A leucine near the start of a helix lies in the middle of this site on a hemerythrin-like metal-binding protein from Clostridium, the target of a 72-residue minibinder.

Target sequence: MSLRWDDKLLIGVENVDKQHKELFNYLDKFLSAVKEGKGKQEIENALNFLEDYTIKHFHDEEEIQKRYRYPRMNEQCKQHEAFKKELKDLRSGFEDIGASVLLALNVQNKMVNWVKNHISTLDRDLGEYIKNKK

Starting binder: MTALEKFLEEMGDNKDLVAEAVQAYIDHVRENPDKRKVRYNLRLLFALLRDIRGDIEEDYEEFLRDYAKELQ

Computed backbone of the complex, before any changes:
């Protein structure tokens, strides 16, 4: 089993929902590169794209929160920083011993669990907050 | 039912993910004689298992470690 997008994860903010789907896409590309036995550089490039997109997504989401003066912005930022640290730690492992399917599975598991929890709590609250501001 | 099969059945809805992770570790051990990499990947396996089941028992860690040794 496996990473699957679930429409229950939609929060009703179009740009955020699109970016959540793209995170799954970048994760899938990283996993595919590892499972297909791509070279170290190609796997590192896929990891770079996943990390860069995560940073972009968190930045864009935080800008939306500032725009609407979302009262839980600090809580969101704290979760975003914790997750970025987890990705950084996994990259350090990749640089130390190289890629493995287990490293990829750890990234997949952490991303799925984080996305489900984050979306179901703070992002859904953000979506409702924005909706009520209209 | 083998001890591995029993372990996997205890994972419930996560059985397929755990089976994939255990197989990935076994494959790594078979392909890589480097003890540092093998030890690191064992830690990755148990990090994943603890994320899935926070109460995973020491007996399962020892079982999987012993199982992997028999394949070397």
């Amino acid at each position: 089993m496996s990473l699957r997008w679930d429409d229950k994860l939609l929060i009703g903010v179009e740009n955020v929902d699109k970016q959540h789907k793209e995170l799954f896409n970048y994760l899938d590309k990283f996993l595919s590169a590892v499972k297909e036995g791509k070279g170290k550089q190609e796997i590192e490039n896929a990891l770079n794209f996943l990390e860069d997109y995560t940073i972009k997504h968190f930045h864009d989401e935080e800008e939306i929160q500032k725009r609407y003066r979302y009262p839980r912005m600090n809580e969101q930022c704290k979760q975003h920083e914790a997750f970025k640290k987890e990705l950084k730690d996994l990259r350090s492992g990749f640089e130390d011993i190289g890629a493995s399917v287990l490293l990829a599975l750890n990234v997949q598991n952490k991303m799925v669990n984080w996305v489900k929890n984050h979306i179901s709590t703070l992002d859904r609250d953000l979506g409702e907050y924005i909706k009520n501001k209209k | 039912m083998t001890a591995l099969e029993k372990f996997l059945e205890e994972m419930g809805d996560n059985k397929d993910l755990v089976a994939e992770a255990v197989q990935a570790y076994i494959d790594h051990v078979r392909e890589n004689p480097d003890k540092r990499k093998v030890r690191y990947n064992l830690r990755l396996l148990f990090a994943l298992l603890r994320d899935i089941r926070g109460d995973i028992e020491e007996d399962y860690e020892e079982f999987l470690r012993d199982y992997a040794k028999e394949l070397q």

Every structure and every verdict on binding here comes from computation, with no experiment behind it.

That leucine is the target's Leu102, and in the starting model it meets Tyr25 from the binder's first helix and Asn41, Leu44 and Leu45 from its second. Nearby, binder Ala24 rests on target Val101, and binder Tyr40 on target Ile97. Each mutant is made from, and compared with, the parent sequence, meaning the best design so far.

Q: What does Q23E do in the binder's first helix?

A: It gives a much poorer predicted binder. Gln23 has no stable contact with the target, yet with glutamate there the binder cannot be placed reliably. The contacts do not explain the loss.

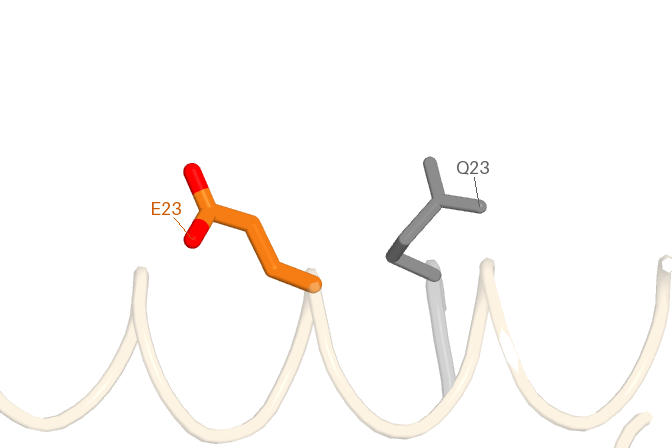
Q23E overlaid on the parent's pose, with the old side chain gray and the new one orange; target residues, blue in the close-ups, are too distant to appear here. Throughout, dashed lines are the polar contacts of just the one model drawn; the text goes by what most predictions agree on, which may be fewer bonds.

Q: How does L44W, in the second helix, fare?

A: This mutant is a far poorer predicted binder. Leu44 nestles against target Leu102, Leu103 and Asn106, and its backbone hydrogen-bonds to that asparagine. With tryptophan no dependable complex emerges, probably because the double ring is too large for the space.

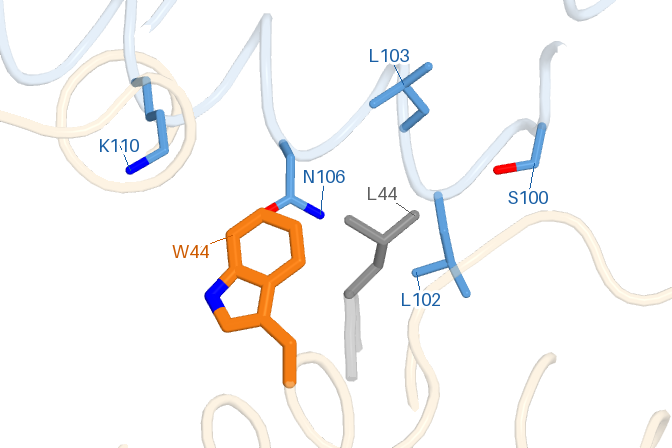
L44W overlaid on the parent's pose, among target Ser100, Leu102, Leu103, Asn106 and Lys110.

Q: What comes of D55Q, farther along the second helix?

A: The result is a better predicted binder, and D55Q enters the parent sequence. Neither aspartate nor glutamine holds a steady target contact here. Removing a negative charge may help, but no particular interaction accounts for the gain.

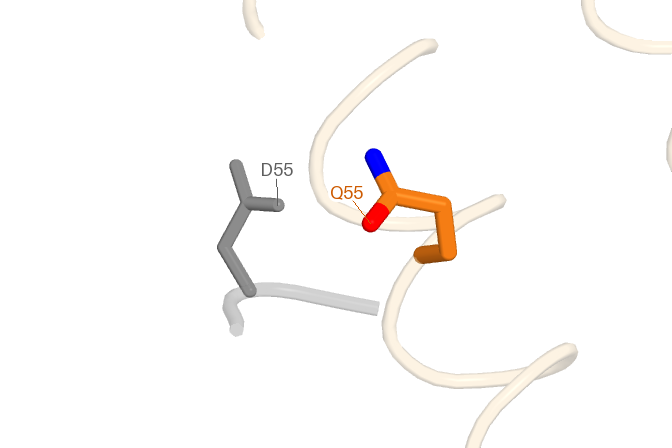
D55Q, with the old binder overlaid on the new pose and no target residue near enough to draw.

Q: What happens with I26K in the first helix?

A: It makes a much poorer predicted binder. Neither side chain engages the target steadily, and binder Tyr40 even gains contact with target Gly93. The interface offers no explanation, though a charge in place of isoleucine might disturb the binder's own packing.

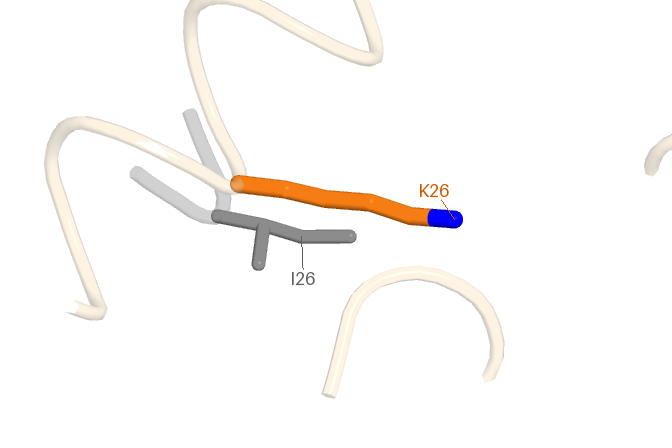
I26K, with no target residue within drawing range.

Q: And N41Q, which lengthens an amide side chain in the second helix?

A: The mutant is a far poorer predicted binder. Asn41 hydrogen-bonds to Ser100, in a target loop, and lies against target Leu102. Glutamine leaves the binding position uncertain, suggesting that the same amide on a longer stalk no longer fits.

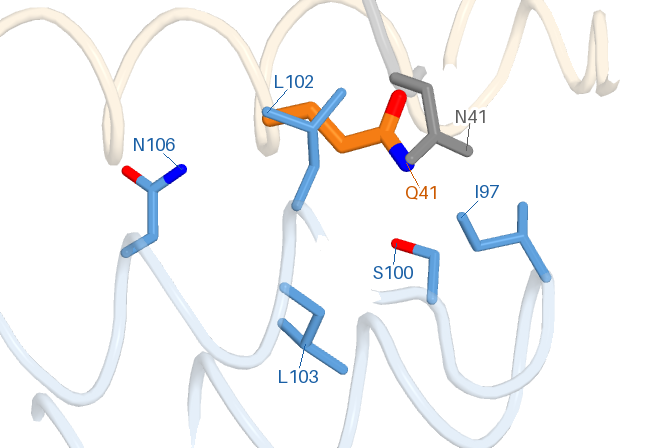
N41Q overlaid on the parent's pose, near target Ile97, Ser100, Leu102, Leu103 and Asn106.

Q: What about the pair N41Q/Y67L?

A: This is also a much poorer predicted binder, with no trustworthy placement. It replaces the asparagine that meets target Ser100 and Leu102, along with a tyrosine late in the second helix that has no lasting target contact. N41Q is damaging by itself, and Y67L does not rescue it.

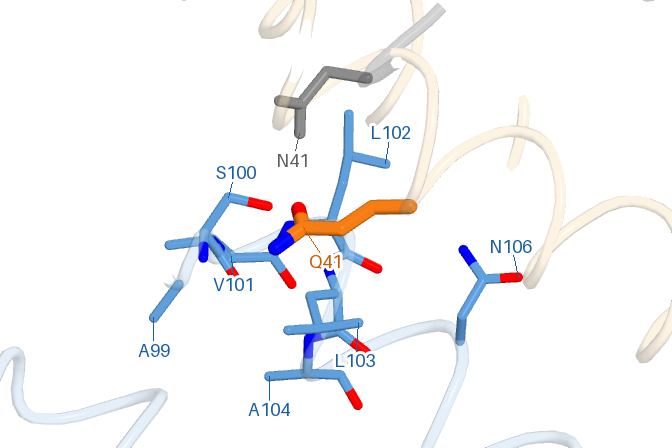
N41Q from the double mutant, overlaid on the parent's pose beside target residues including Ser100, Val101 and Leu102.

Q: How does L44F compare with the parent sequence?

A: It is a far poorer predicted binder. Leucine's fit against target Leu102 and Leu103, with its backbone bond to Asn106, gives way to an unresolved complex. Both aromatic replacements fare badly, so this spot seems to suit a smaller, branched side chain.

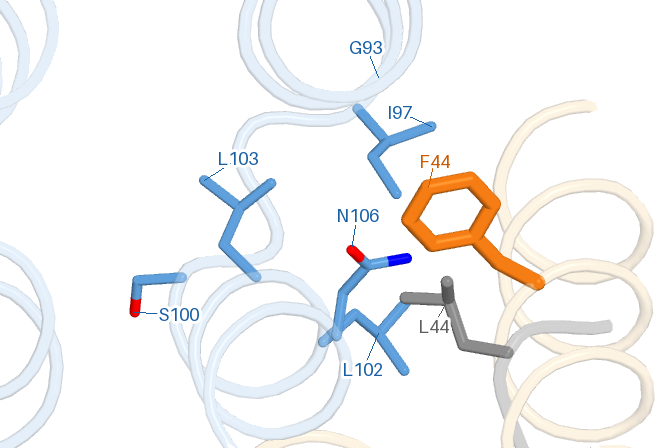
L44F among target residues including Ile97, Leu102, Leu103 and Asn106.

Q: What does E20I/A24W do to the first helix's side of the interface?

A: It yields a much poorer predicted binder. In the parent sequence, Glu20 leans on target Leu105 and Ala24 on target Val101, whereas the mutant finds no convincing position. Tryptophan may crowd the close approach that alanine allows, but the two mutations cannot be separated here.

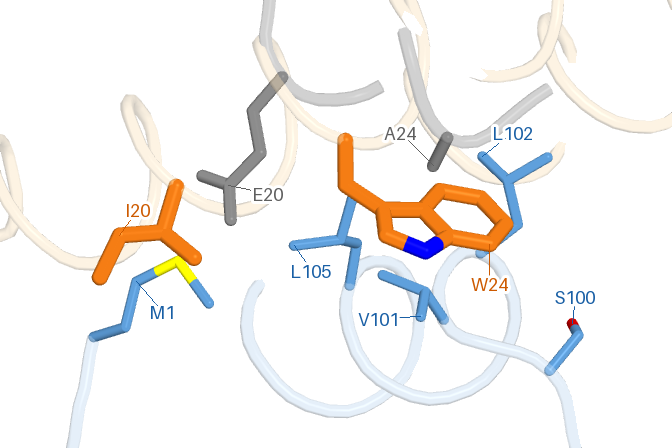
E20I/A24W overlaid on the parent's pose, with target Met1, Ser100, Val101, Leu102 and Leu105.

Q: What of E20D, which keeps the charge on a shorter side chain?

A: The mutant is a far poorer predicted binder, and its placement is unreliable. Glutamate's extra methylene may be what lets it rest on target Leu105, since negative charge alone does not appear to be enough.

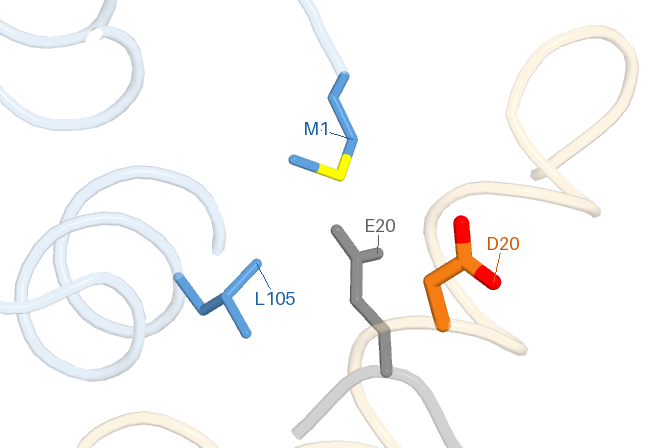
E20D overlaid on the parent's pose, near target Met1 and Leu105.

Q: How does R36K/D51W, in the second helix, turn out?

A: A much poorer predicted binder results. The parent sequence has salt bridges from Arg36 to target Asp96 and from Asp51 to target Lys110, while the mutant has no well-defined complex. Lysine keeps a positive charge and tryptophan cannot form a salt bridge, but either mutation could be responsible.

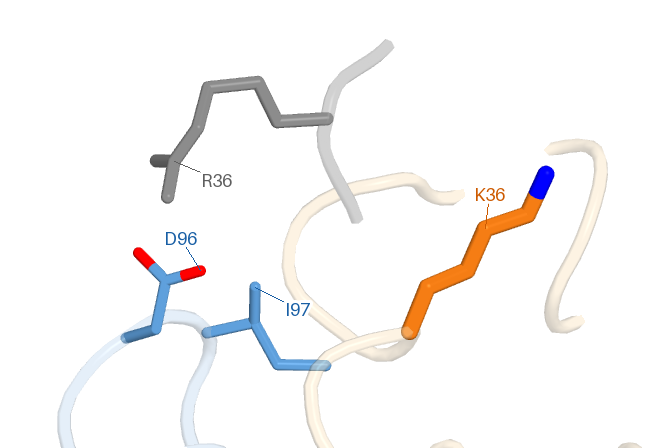
R36K from the double mutant, overlaid on the parent's pose beside target Asp96 and Ile97.

Q: What happens when E20W puts a large aromatic ring in the first helix?

A: That makes a far poorer predicted binder. Glu20 lies against target Leu105, a hydrophobic neighbour, yet the tryptophan mutant cannot be positioned with confidence. Taken with E20D, this suggests that glutamate's length and flexibility suit the spot.

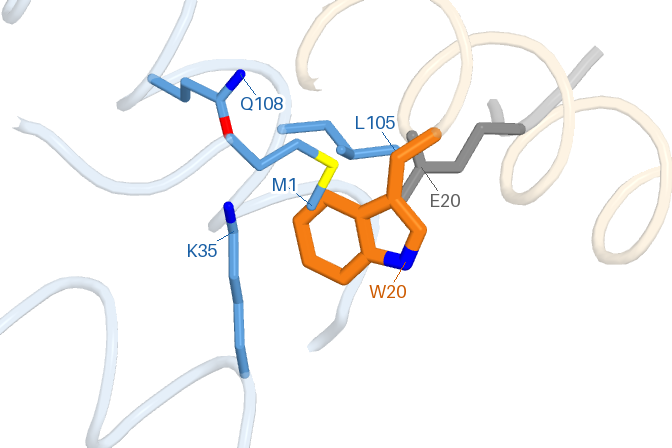
E20W overlaid on the parent's pose, with target Met1, Lys35, Leu105 and Gln108.

Q: What is the effect of Q23E/H28F, both in the first helix?

A: The mutant is a better predicted binder, and both mutations are carried forward. Phe28 settles against target Ser100, where His28 has no steady contact. Position 23 still has no regular partner, and binder Asn41 loses its packing with target Leu102. The new ring contact is a plausible cause, but H28F is never tested alone, and the poor result for Q23E comes from a different parent sequence.

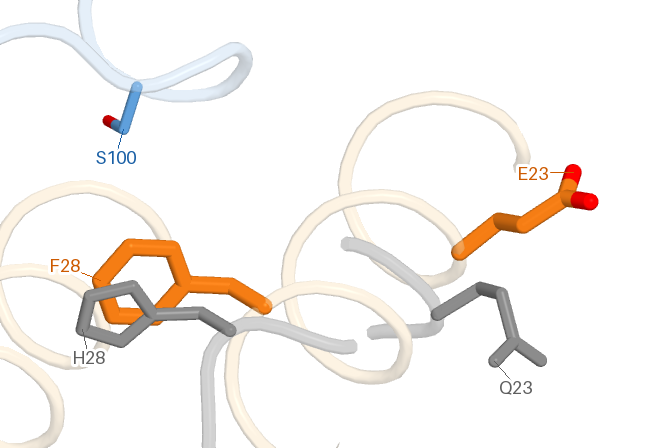
Q23E/H28F, shown with target Ser100.

Q: How does N41P fare?

A: It is a much poorer predicted binder, with no reliable position on the target. Proline cannot supply Asn41's side-chain hydrogen bond to target Ser100, and it may also distort the second helix. As with glutamine, the likely problem is the loss of a precise local fit.

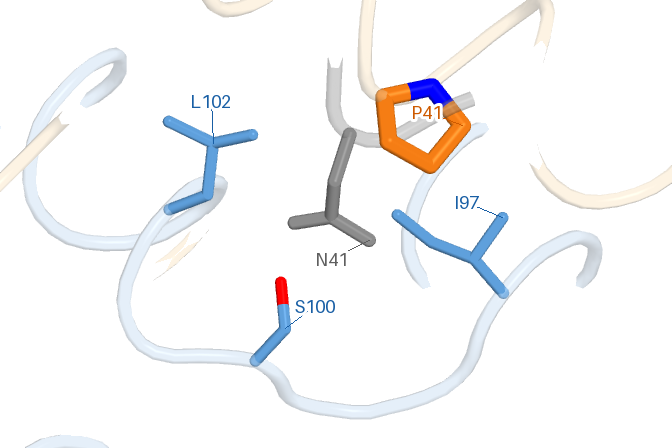
N41P beside target Ile97, Ser100 and Leu102.

Q: What does Y25N/Q55D, with a mutation in each helix, produce?

A: It produces a far poorer predicted binder. Tyr25 presses against target Leu102, which Asn25 only grazes, although binder Asn41 regains its packing there. Asp55 loses the faint contact that Gln55 now has with target Asn113 and Lys116. Uncovering the leucine and restoring the negative charge could both contribute.

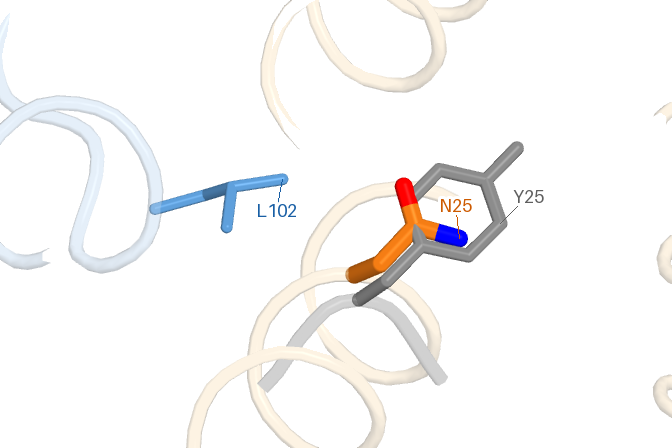
Y25N from the double mutant, beside target Leu102.

Q: And Q55E, which swaps an amide for an acid of similar size?

A: This mutant is a poorer predicted binder. Gln55 brushes target Asn113 and Lys116, but Glu55 keeps no steady contact, despite the lysine's opposite charge. Glutamine outperforms both acids here, which points to its neutral amide more than its length.

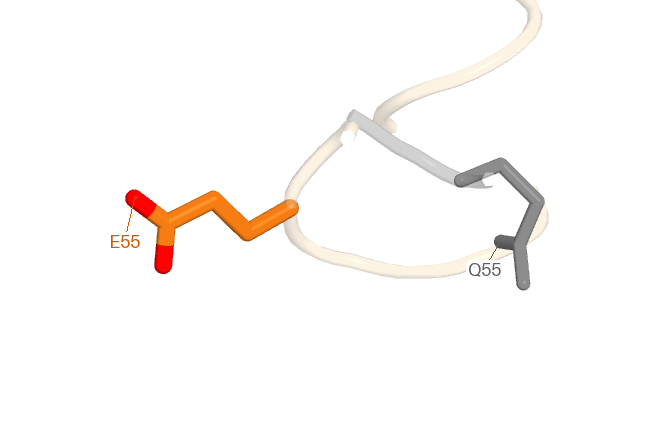
Q55E, with the old binder overlaid on the new pose and no target residue close enough to show.

Q: What follows from A21L in the first helix?

A: The mutant is a much poorer predicted binder. Leucine, like alanine, only skims target Leu102 and Leu105, but other contacts shift. Binder Leu48 gains target Leu105, while binder Leu17 leaves target Asn109 and binder Glu20 leaves Leu105. Binder Asp51 trades its salt bridge with target Lys110 for a hydrogen bond to Asn109. The added bulk seems to nudge the helices into a less favorable arrangement.

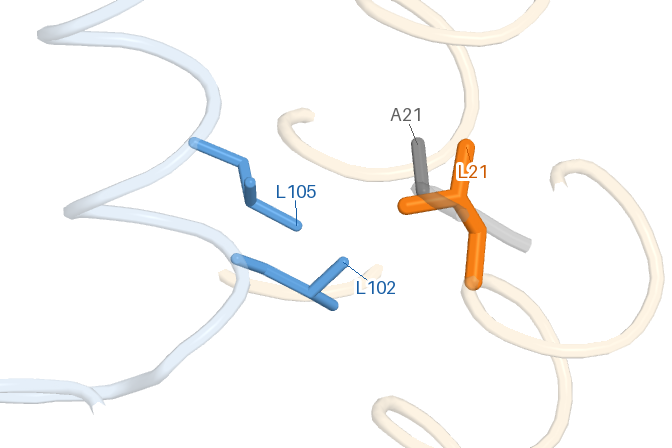
A21L next to target Leu102 and Leu105.

Q: What does A47S, adding a hydroxyl in the second helix, do?

A: It gives a better predicted binder and joins the parent sequence. Serine, like alanine, makes only glancing contact with target Asn106. Elsewhere, binder Glu10 gains a salt bridge with target Lys116, and binder Leu48 meets target Leu105. Binder Arg36 comes to rest on target Ile97 while losing its hydrogen bond to the backbone of target Asp96. The benefit looks indirect, perhaps a small change in how the binder sits.

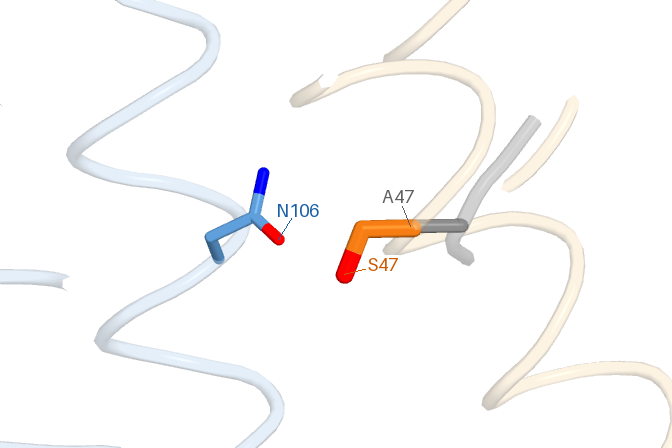
A47S next to target Asn106.

Q: How does E10R, a charge reversal in the first helix, turn out?

A: It is a poorer predicted binder. Glu10's salt bridge with target Lys116 disappears, and arginine finds no steady partner. Binder Leu48 also loses target Leu105, and binder Gln55 and Glu58 lose their hydrogen bonds to target Asn117. Repulsion between arginine and the lysine may loosen this end of the interface.

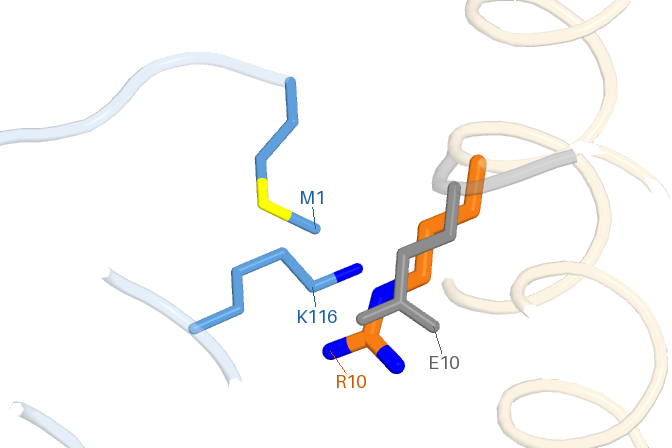
E10R with target Met1 and Lys116.

The best design overall carries Q23E/H28F/A47S/D55Q. It is a far better predicted binder than the starting design, and its interface is modelled with confidence.

Final binder: MTALEKFLEEMGDNKDLVAEAVEAYIDFVRENPDKRKVRYNLRLLFSLLRDIRGQIEEDYEEFLRDYAKELQ

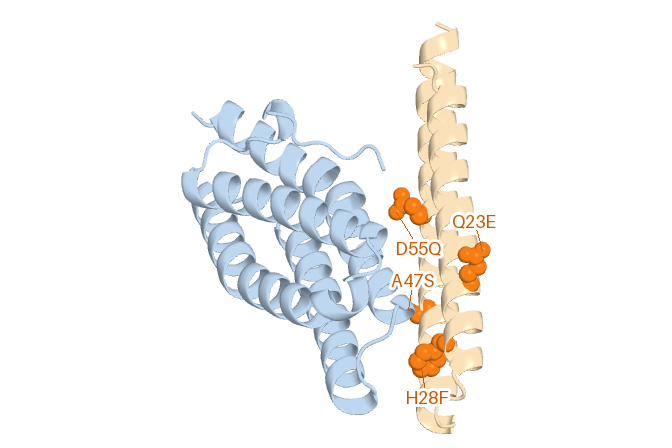
The whole final complex, with the target pale blue, the binder pale orange and the side chains that differ from the start as orange spheres.

The predictions favor a binder that covers the target's hydrophobic patch with closely fitted side chains. Binder Leu44 lies on target Leu102, Leu103 and Asn106, with the ring of binder Tyr25 also on Leu102. Small binder Ala24 faces target Val101, while binder Glu20 and Leu48 share target Leu105, and binder Tyr40 covers target Gly93 and Ile97. At target Ser100, the favored arrangement is a hydrogen bond from the binder's short Asn41 amide, with Phe28 alongside.

Around that core, the models favor complementary charges, pairing binder Arg36 with target Asp96, binder Asp51 with target Lys110, and binder Glu10 and Asp59 with target Lys116. They prefer serine to alanine at binder position 47, and neutral glutamine at 55, which joins Glu58 in hydrogen-bonding to target Asn117.

On the binder, the predictions argue against aromatic rings at 44, glutamine or proline at 41, aspartate or tryptophan at 20, leucine at 21, an acid at 55 and arginine at 10. They also disfavor lysine at 26, so even a position with no steady target contact is not necessarily free to change.